# An antibody Fv against a DUF1876 domain-containing protein from Euzebyales

The binder covers a patch of this target made of neighboring strands, a long loop extending from one of them, and one side of a helix. Charged side chains are interspersed with small and nonpolar ones across this surface.

Target sequence: MAETKTWTAEVVLEETADHTDATVTLRTGDAECTARGAARRNPHDPNVPRIGEELATARALTELSSKLLEESAKILENHVGHPVKLTR

Starting Fv: VH: EVQLQQSGAELVKPGASVKISCKASGYTFTDYGMNWVKQSRGKSLEWIGYINPGSGGTNYNQRFKGKATLTVDKSSSTAYIQLNSLTSEDSAVYYCARQKTGIPIGMDYWGQGTSVTVSS VL: DIVMTQTTSSLSASLGDRVTISCRASQDIHRLINWYQQKPDGTVKLLLYYSYLLYSGVPSRFSGSGSGTDYSLTISNLEPEDIATYYCQQDYSSSLTFGGGTKLEIK

In silico complex, binder last:
């Protein structure tokens, strides 16, 4: 029996004079998983906002991936009754 | 072979000025900004300022405004710090340290340090 | 200015040990923190950036963690060349600041 589930991720970017902060929220049904990334630009360096936006987002998504892996390991650990380590 | 070669040690009298050079080689000089860092004997590191070698724009630690002036010479791939009105509190080792422009990832290469001694 | 505090100024350990060096920021720095090693001869090297990212060429026995205000550097399997002073440095503000340093000595 095949079943389709949809999870959605939303990326919110916040810009300041010299920071870009990214927050990604993955909605997995009734639960959420949130991760963050950030990037800074030195003063007087070229101001290309897209660079910081992409870097901060990439860092946020990397953290999200790690959180999901940790959550999966905890669920399996609880199920089997001993510590486990999952890798990508 | 990234190198940041600093000028030699300085022994100077109070009230004098000193100019330390930091010659860069092994990379495209304008791809990295230059930081300067002070370390007094047995003490922590203290950031002095940053200069973008393309624009010449500077950003200083408030505590060093009026004390330090950062410049670059693109034609010789050399960064400079000038320290004015020296006192014994300026006695320290001074480092140059590069940091990638646009995407800072830390100060990934440091010069060997230049000792400045201010004595009467 | 963002104050970076390394509460432990000196640490003694044996070869092969696992040591952890702590650093606390006076505000959230969003993992924009770097770690440096300063050898006794004054040579400074970048170890980690963005809290946990290993700089090119740095041995994998170095690792970093933390978020918000609390960060740490871990050295596993301590080797003789790890005798140094370790500094954290926030890279969140344009006014960069360093921690006070943690000197690591071998027993």
């Amino acid at each position: 029996m095949a079943e389709t589930k949809t999870w959605t991720a939303e990326v919110v970017l916040e810009e300041t004079a010299d920071h870009t902060d990214a927050t990604v929220t993955l909605r997995t049904g009734d639960a959420e998983c949130t991760a963050r990334g950030a990037a800074r630009r030195n003063p007087h360096d070229p101001n290309v906002p897209r660079i910081g936006e992409e870097l901060a987002t990439a860092r946020a998504l990397t953290e999200l991936s790690s959180k999901l892996l940790e959550e999966s390991a905890k669920i399996l650990e609880n199920h089997v009754g001993h510590p486990v380590k999952l890798t990508r | 072979e990234v190198q940041l070669q600093q000028s030699g040690a300085e022994l100077v009298k109070p009230g004098a000025s000193v100019k330390i050079s930091c010659k860069a080689s092994g990379y495209t000089f304008t791809d990295y900004g230059m930081n300067w860092v002070k370390q007094s004997r047995g003490k922590s590191l203290e950031w002095i300022g940053y200069i973008n070698p393309g624009s010449g724009g500077t950003n200083y630690n408030q505590r060093f405004k009026g004390k330090a002036t950062l410049t670059v010479d693109k034609s010789s791939s050399t960064a400079y710090i000038q320290l004015n009105s020296l006192t014994s509190e300026d006695s320290a080792v001074y480092y140059c340290a590069r940091q990638k422009t646009g995407i800072p990832i830390g100060m990934d290469y440091w010069g060997q340090g230049t000792s400045v001694t201010v004595s009467s | 200015d963002i104050v970076m505090t390394q509460t432990t100024s000196s640490l003694s350990a044996s070869l092969g040990d696992r040591v952890t060096i702590s650093c606390r920021a006076s505000q959230d720095i969003h993992r924009l923190i770097n770690w440096y090693q300063q050898k006794p001869d004054g040579t400074v090297k970048l170890l980690l950036y963005y809290s946990y990212l290993l700089y090119s060429g740095v041995p994998s026995r170095f690792s970093g963690s933390g978020s918000g205000t609390d960060y740490s550097l871990t050295i596993s399997n301590l080797e003789p060349e790890d005798i140094a002073t370790y500094y954290c440095q926030q890279d969140y503000s344009s006014s960069l600041t360093f921690g006070g340093g943690t000197k690591l000595e071998i027993k």

Nothing here has been tested at the bench: the structures and all effects on binding are model predictions. HC and LC mark the binder's heavy and light chains, each numbered sequentially rather than by an antibody scheme, and residues without a prefix belong to the target. Each candidate is built on and compared with the template, the best design up to that point.

## The strand face and adjoining helix

The first candidate combines LC Y50->W in CDR-L2 with LC L96->I in CDR-L3. The tyrosine hydrogen-bonds to the A38 backbone and rests against R59, while the leucine only grazes R40. The modelled interface deteriorates. Tryptophan lies against R59 and T62 without the backbone bond, and isoleucine remains marginal. The larger ring may fit less well, but the two effects cannot be separated.

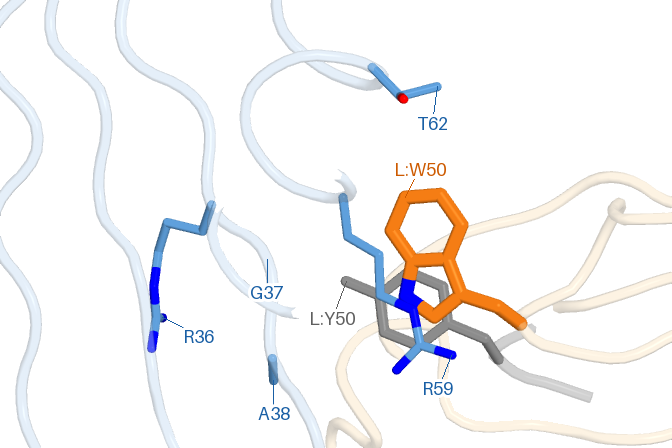
LC Y50->W near target A38, R59 and T62, with the old side chain in gray, the new one in orange and target residues in blue. Throughout, dashed lines are the polar contacts of just the one model drawn; the discussion ignores those that don't recur across predictions.

HC I103->Y and LC L32->R replace two aliphatic residues, one in CDR-H3 touching I51 and one in CDR-L1 covering A38 and A39. This pair is predicted to destabilize the complex severely, and no reliable binding arrangement emerges. Extra bulk or charge at these nonpolar contacts is a plausible cause.

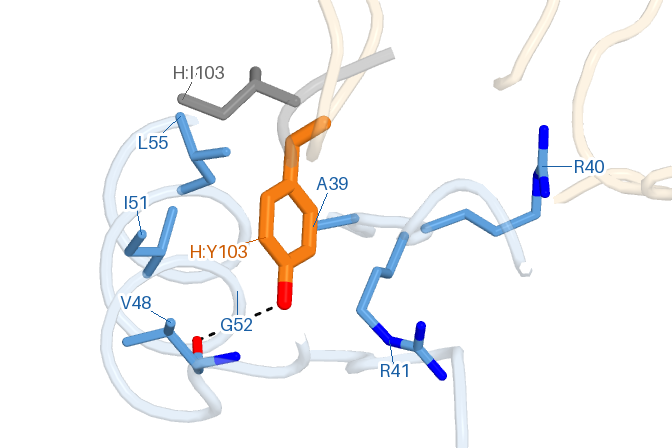
HC I103->Y among target R40, V48, I51 and L55.

LC L32->Y alters the same alanine contact, alongside LC Y92->G, where the tyrosine leans on H19 and bonds to it through the backbone. The result is computed to be strongly unfavorable, again with no dependable placement of the Fv. Crowding at one site or lost packing at the other could be responsible.

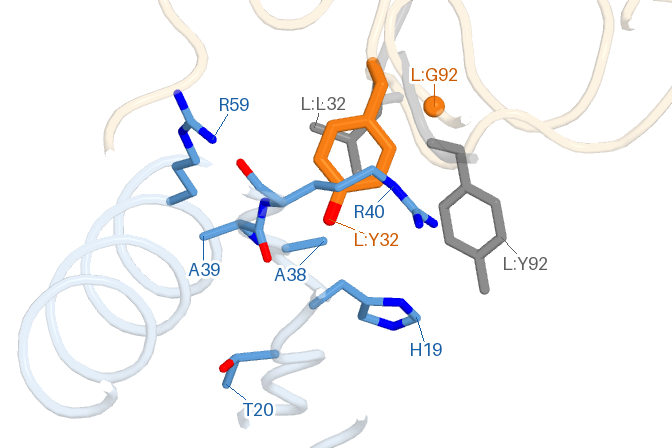
LC L32->Y and LC Y92->G near target H19, A38, A39 and R40.

## The long loop and the strand edge

HC Y50->A removes a CDR-H2 ring that sits against N42 and hydrogen-bonds to D45. On its own, it is expected to hurt greatly. Alanine makes only a glancing contact with H44, and HC I103 loses I51. The tyrosine probably helps seat the whole loop against the heavy chain.

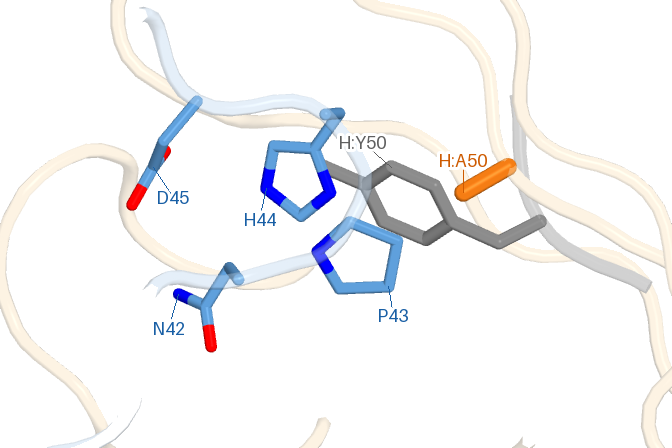
HC Y50->A beside target N42, H44 and D45.

HC T58->S comes with LC H30->L. The threonine's backbone bonds to H44, and the histidine bonds to D21. The modelled interface improves, and this candidate becomes the template. Serine keeps the backbone bond, while leucine trades the polar contact for packing on R36 and A38. A nonpolar group may suit that strand surface, though contacts around H44 also shift and neither replacement is tested alone.

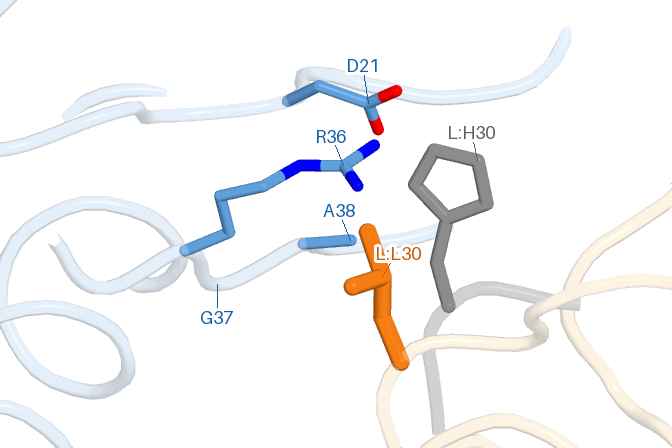
LC H30->L near target D21, R36 and A38.

Next come HC N52->Y and LC L30->I. The asparagine touches H44 and bonds to D45, and the leucine covers R36 and A38. Together they are predicted to stabilize the complex, and both are carried forward. Tyrosine spreads over H44, D45 and P46, and isoleucine extends the strand contact to D21 and G37. Broader packing seems to outweigh the loss of hydrogen bonds, including the one from the HC G102 backbone to D45.

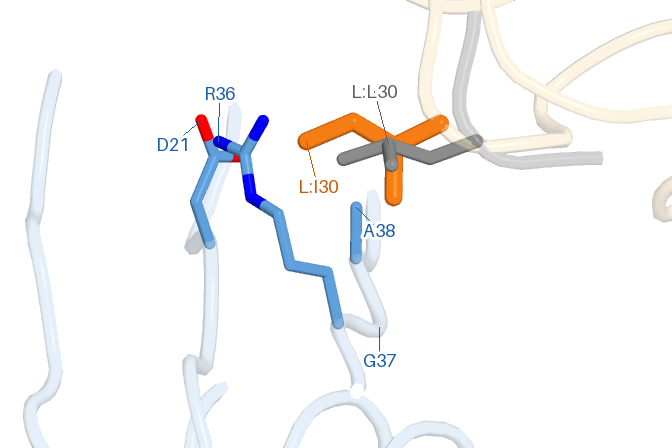
LC L30->I over target D21, R36, G37 and A38.

HC G57->A adds a methyl group where glycine skims H44, and LC L32->M replaces a leucine now resting on A38. The modelled interface is essentially unchanged, so the template stays. Alanine meets H44 and methionine spans A38 to R40, but LC D91 stops packing against R40. Gains and losses may cancel.

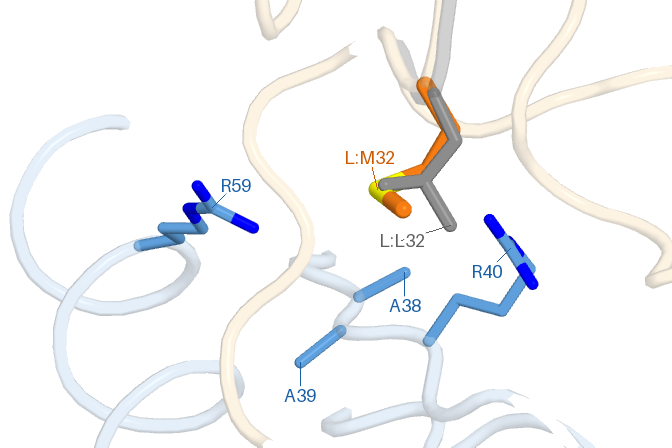
LC L32->M beside target A38, A39 and R40.

HC G102->M places a side chain in CDR-H3 where glycine only brushes D45 and I51. The replacement is computed to be favorable and joins the template. Methionine lies against P46 and V48, the backbone bond to D45 returns, and HC P104 gains R41. A flexible hydrophobic chain probably covers nonpolar surface that glycine leaves open.

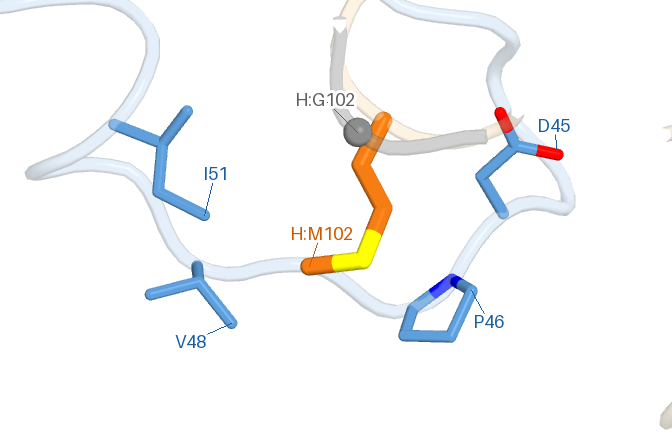
HC G102->M near target D45, P46, V48 and I51.

## The rim of the interface

HC S55->N changes a residue at the fringe of H44, while LC Y50->E replaces the tyrosine contacting the A38 backbone and R59. The pair is expected neither to help nor to hurt, and is not kept. Asparagine bonds to the H44 backbone and glutamate forms a salt bridge with R59. These may merely offset the lost A38 bond and the retreat of HC Y52 from H44 and D45.

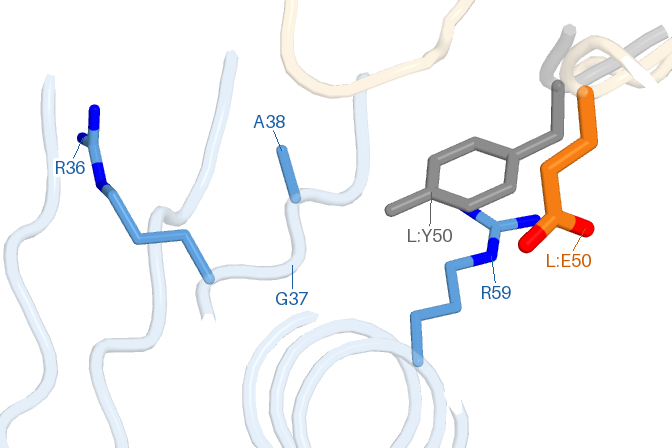
LC Y50->E near target A38 and R59.

HC G57->Q revisits the glycine just within reach of H44. Predicted stability stays about level, and the template stands. Glutamine now touches H44, but HC N59 moves from H44 to P43, suggesting that one contact substitutes for another.

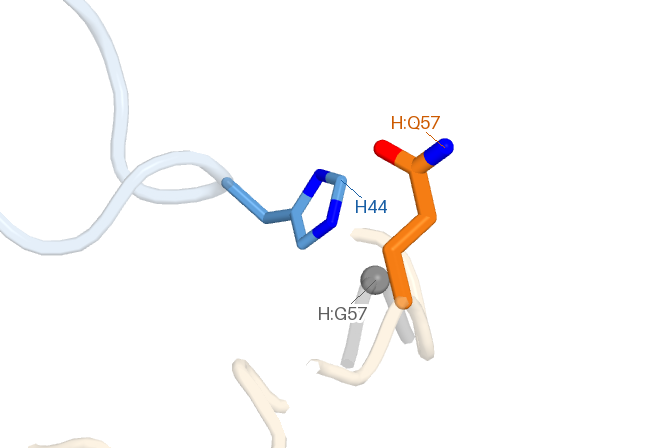
HC G57->Q beside target H44.

LC Y52->S and LC S93->F affect residues with only faint contacts, the tyrosine to T62 and the serine to D18 and R40. The combination is computed to be neutral and is set aside. The new serine has no consistent partner, while phenylalanine settles against D18 and H19. LC S94 loses its backbone bond to D18, which may cancel any gain.

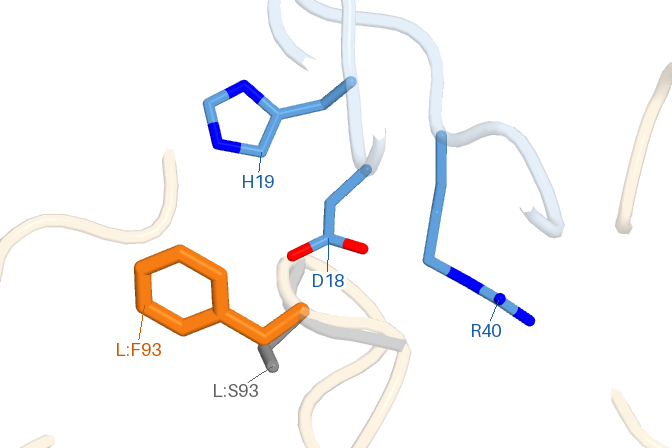
LC S93->F near target D18, H19 and R40.

LC S93->Y changes that same lightly engaged serine by itself. The modelled interface holds steady, as does the template. Tyrosine also reaches D18 and H19, so a ring seems tolerated on this polar edge without adding much.

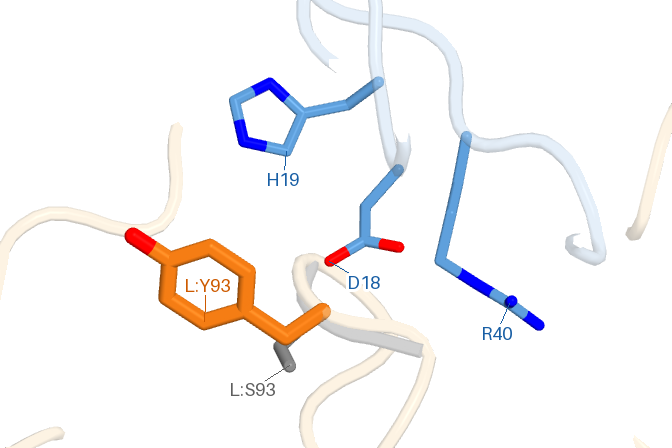
LC S93->Y near target D18, H19 and R40.

## Around target R40 and N42

HC Y50->N shortens a side chain that now both packs against and hydrogen-bonds to N42 and D45. The replacement is predicted to destabilize the complex. Asparagine makes no lasting contact, and HC Y52 shifts from D45 and P46 toward N42. Polarity apparently cannot compensate for the missing reach and ring surface.

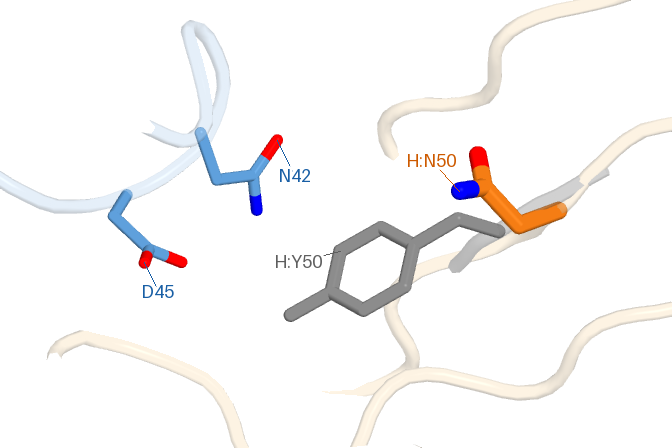
HC Y50->N near target N42 and D45.

LC L32->F and LC Y50->R replace the leucine on A38 and the tyrosine spanning A38 and R59. The modelled interface deteriorates sharply. Phenylalanine still touches only A38, arginine brings its positive charge close to R59, and HC Q99 loses its bond to R40. Repulsion is a likely contributor, since the candidate with glutamate here is neutral, but the added ring may share the blame.

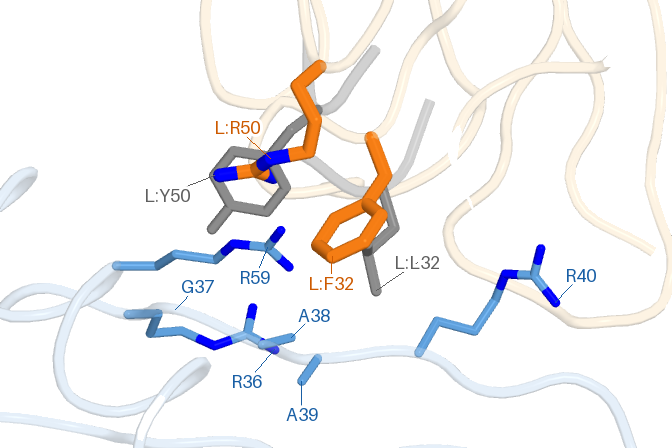
LC L32->F and LC Y50->R near target A38, R40 and R59.

LC Y92->L replaces a tyrosine that lies against H19 and D21 and hydrogen-bonds to both. It is expected to hurt. Leucine retains only the packing on H19, which suggests that this site needs polar bonding as well as bulk.

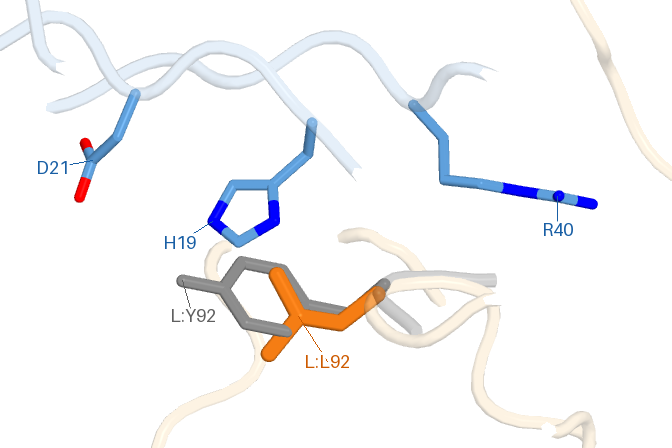
LC Y92->L beside target H19 and D21.

HC G57->K is paired with HC P104->R, at the glycine near H44 and the proline against R40 and R41. The candidate is computed to be unfavorable. Lysine touches H44, and arginine adds a bond to N42 and a backbone bond to R40, but the HC Q99 bond to R40 and the LC Y50 bond to A38 disappear. Losing proline's rigidity or adding positive charge near target arginines could explain the result.

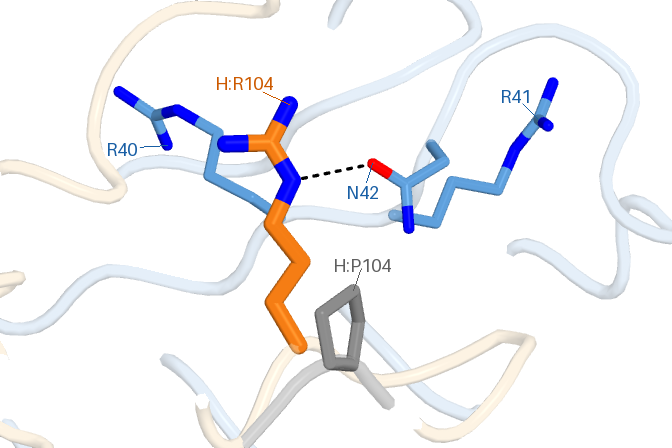
HC P104->R beside target R40, R41 and N42.

HC Y50->L replaces the tyrosine holding N42 and D45, and LC L96->E the leucine at the margin of R40. The pair is predicted to destabilize the complex. Glutamate forms a salt bridge with R40, but the new leucine scarcely reaches N42, and HC Y52 again leaves D45 and P46. Losing the tyrosine is the likelier cause, given the alanine and asparagine results, although glutamate's own effect is unknown.

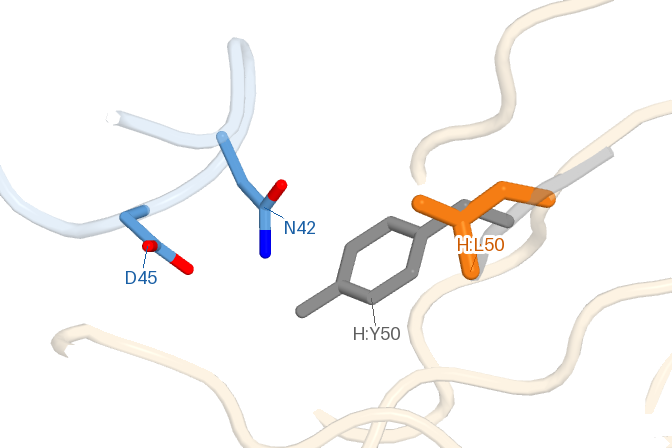
HC Y50->L near target N42 and D45.

## The resulting interface

The best design is the template carrying HC N52->Y, HC T58->S, HC G102->M and LC H30->I, the last reached by way of leucine. Its modelled interface is much improved over the start and is predicted with confidence.

Final Fv: VH: EVQLQQSGAELVKPGASVKISCKASGYTFTDYGMNWVKQSRGKSLEWIGYIYPGSGGSNYNQRFKGKATLTVDKSSSTAYIQLNSLTSEDSAVYYCARQKTMIPIGMDYWGQGTSVTVSS VL: DIVMTQTTSSLSASLGDRVTISCRASQDIIRLINWYQQKPDGTVKLLLYYSYLLYSGVPSRFSGSGSGTDYSLTISNLEPEDIATYYCQQDYSSSLTFGGGTKLEIK

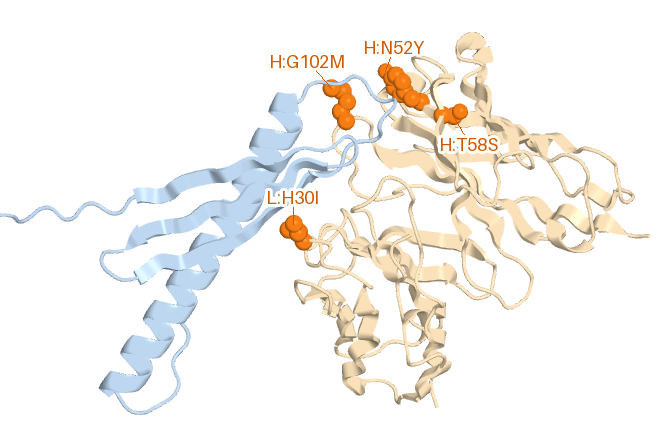
The final complex, with the target in pale blue, the binder in pale orange and side chains that differ from the start as orange spheres.

On the target loop from N42 to V48, the predictions favor broad packing with hydrogen bonds to D45. Single replacements support tyrosine at HC 50 and methionine at HC 102. On the strands, they support tyrosine at LC 92, bonding to H19 and D21. Tyrosine at HC 52 and a branched aliphatic residue at LC 30 are also favored, though only as parts of pairs.

Target R40 is held by LC D91, HC Q99 and HC P104, while LC L32 and HC I103 cover A38 and I51, and these are best retained on present evidence. Extra contacts from HC 57 or LC 93 bring no predicted gain. The predictions argue against shrinking HC Y50 or LC Y92 and, less firmly, against rings or charge at LC 32 and positive residues facing R40, R41 or R59.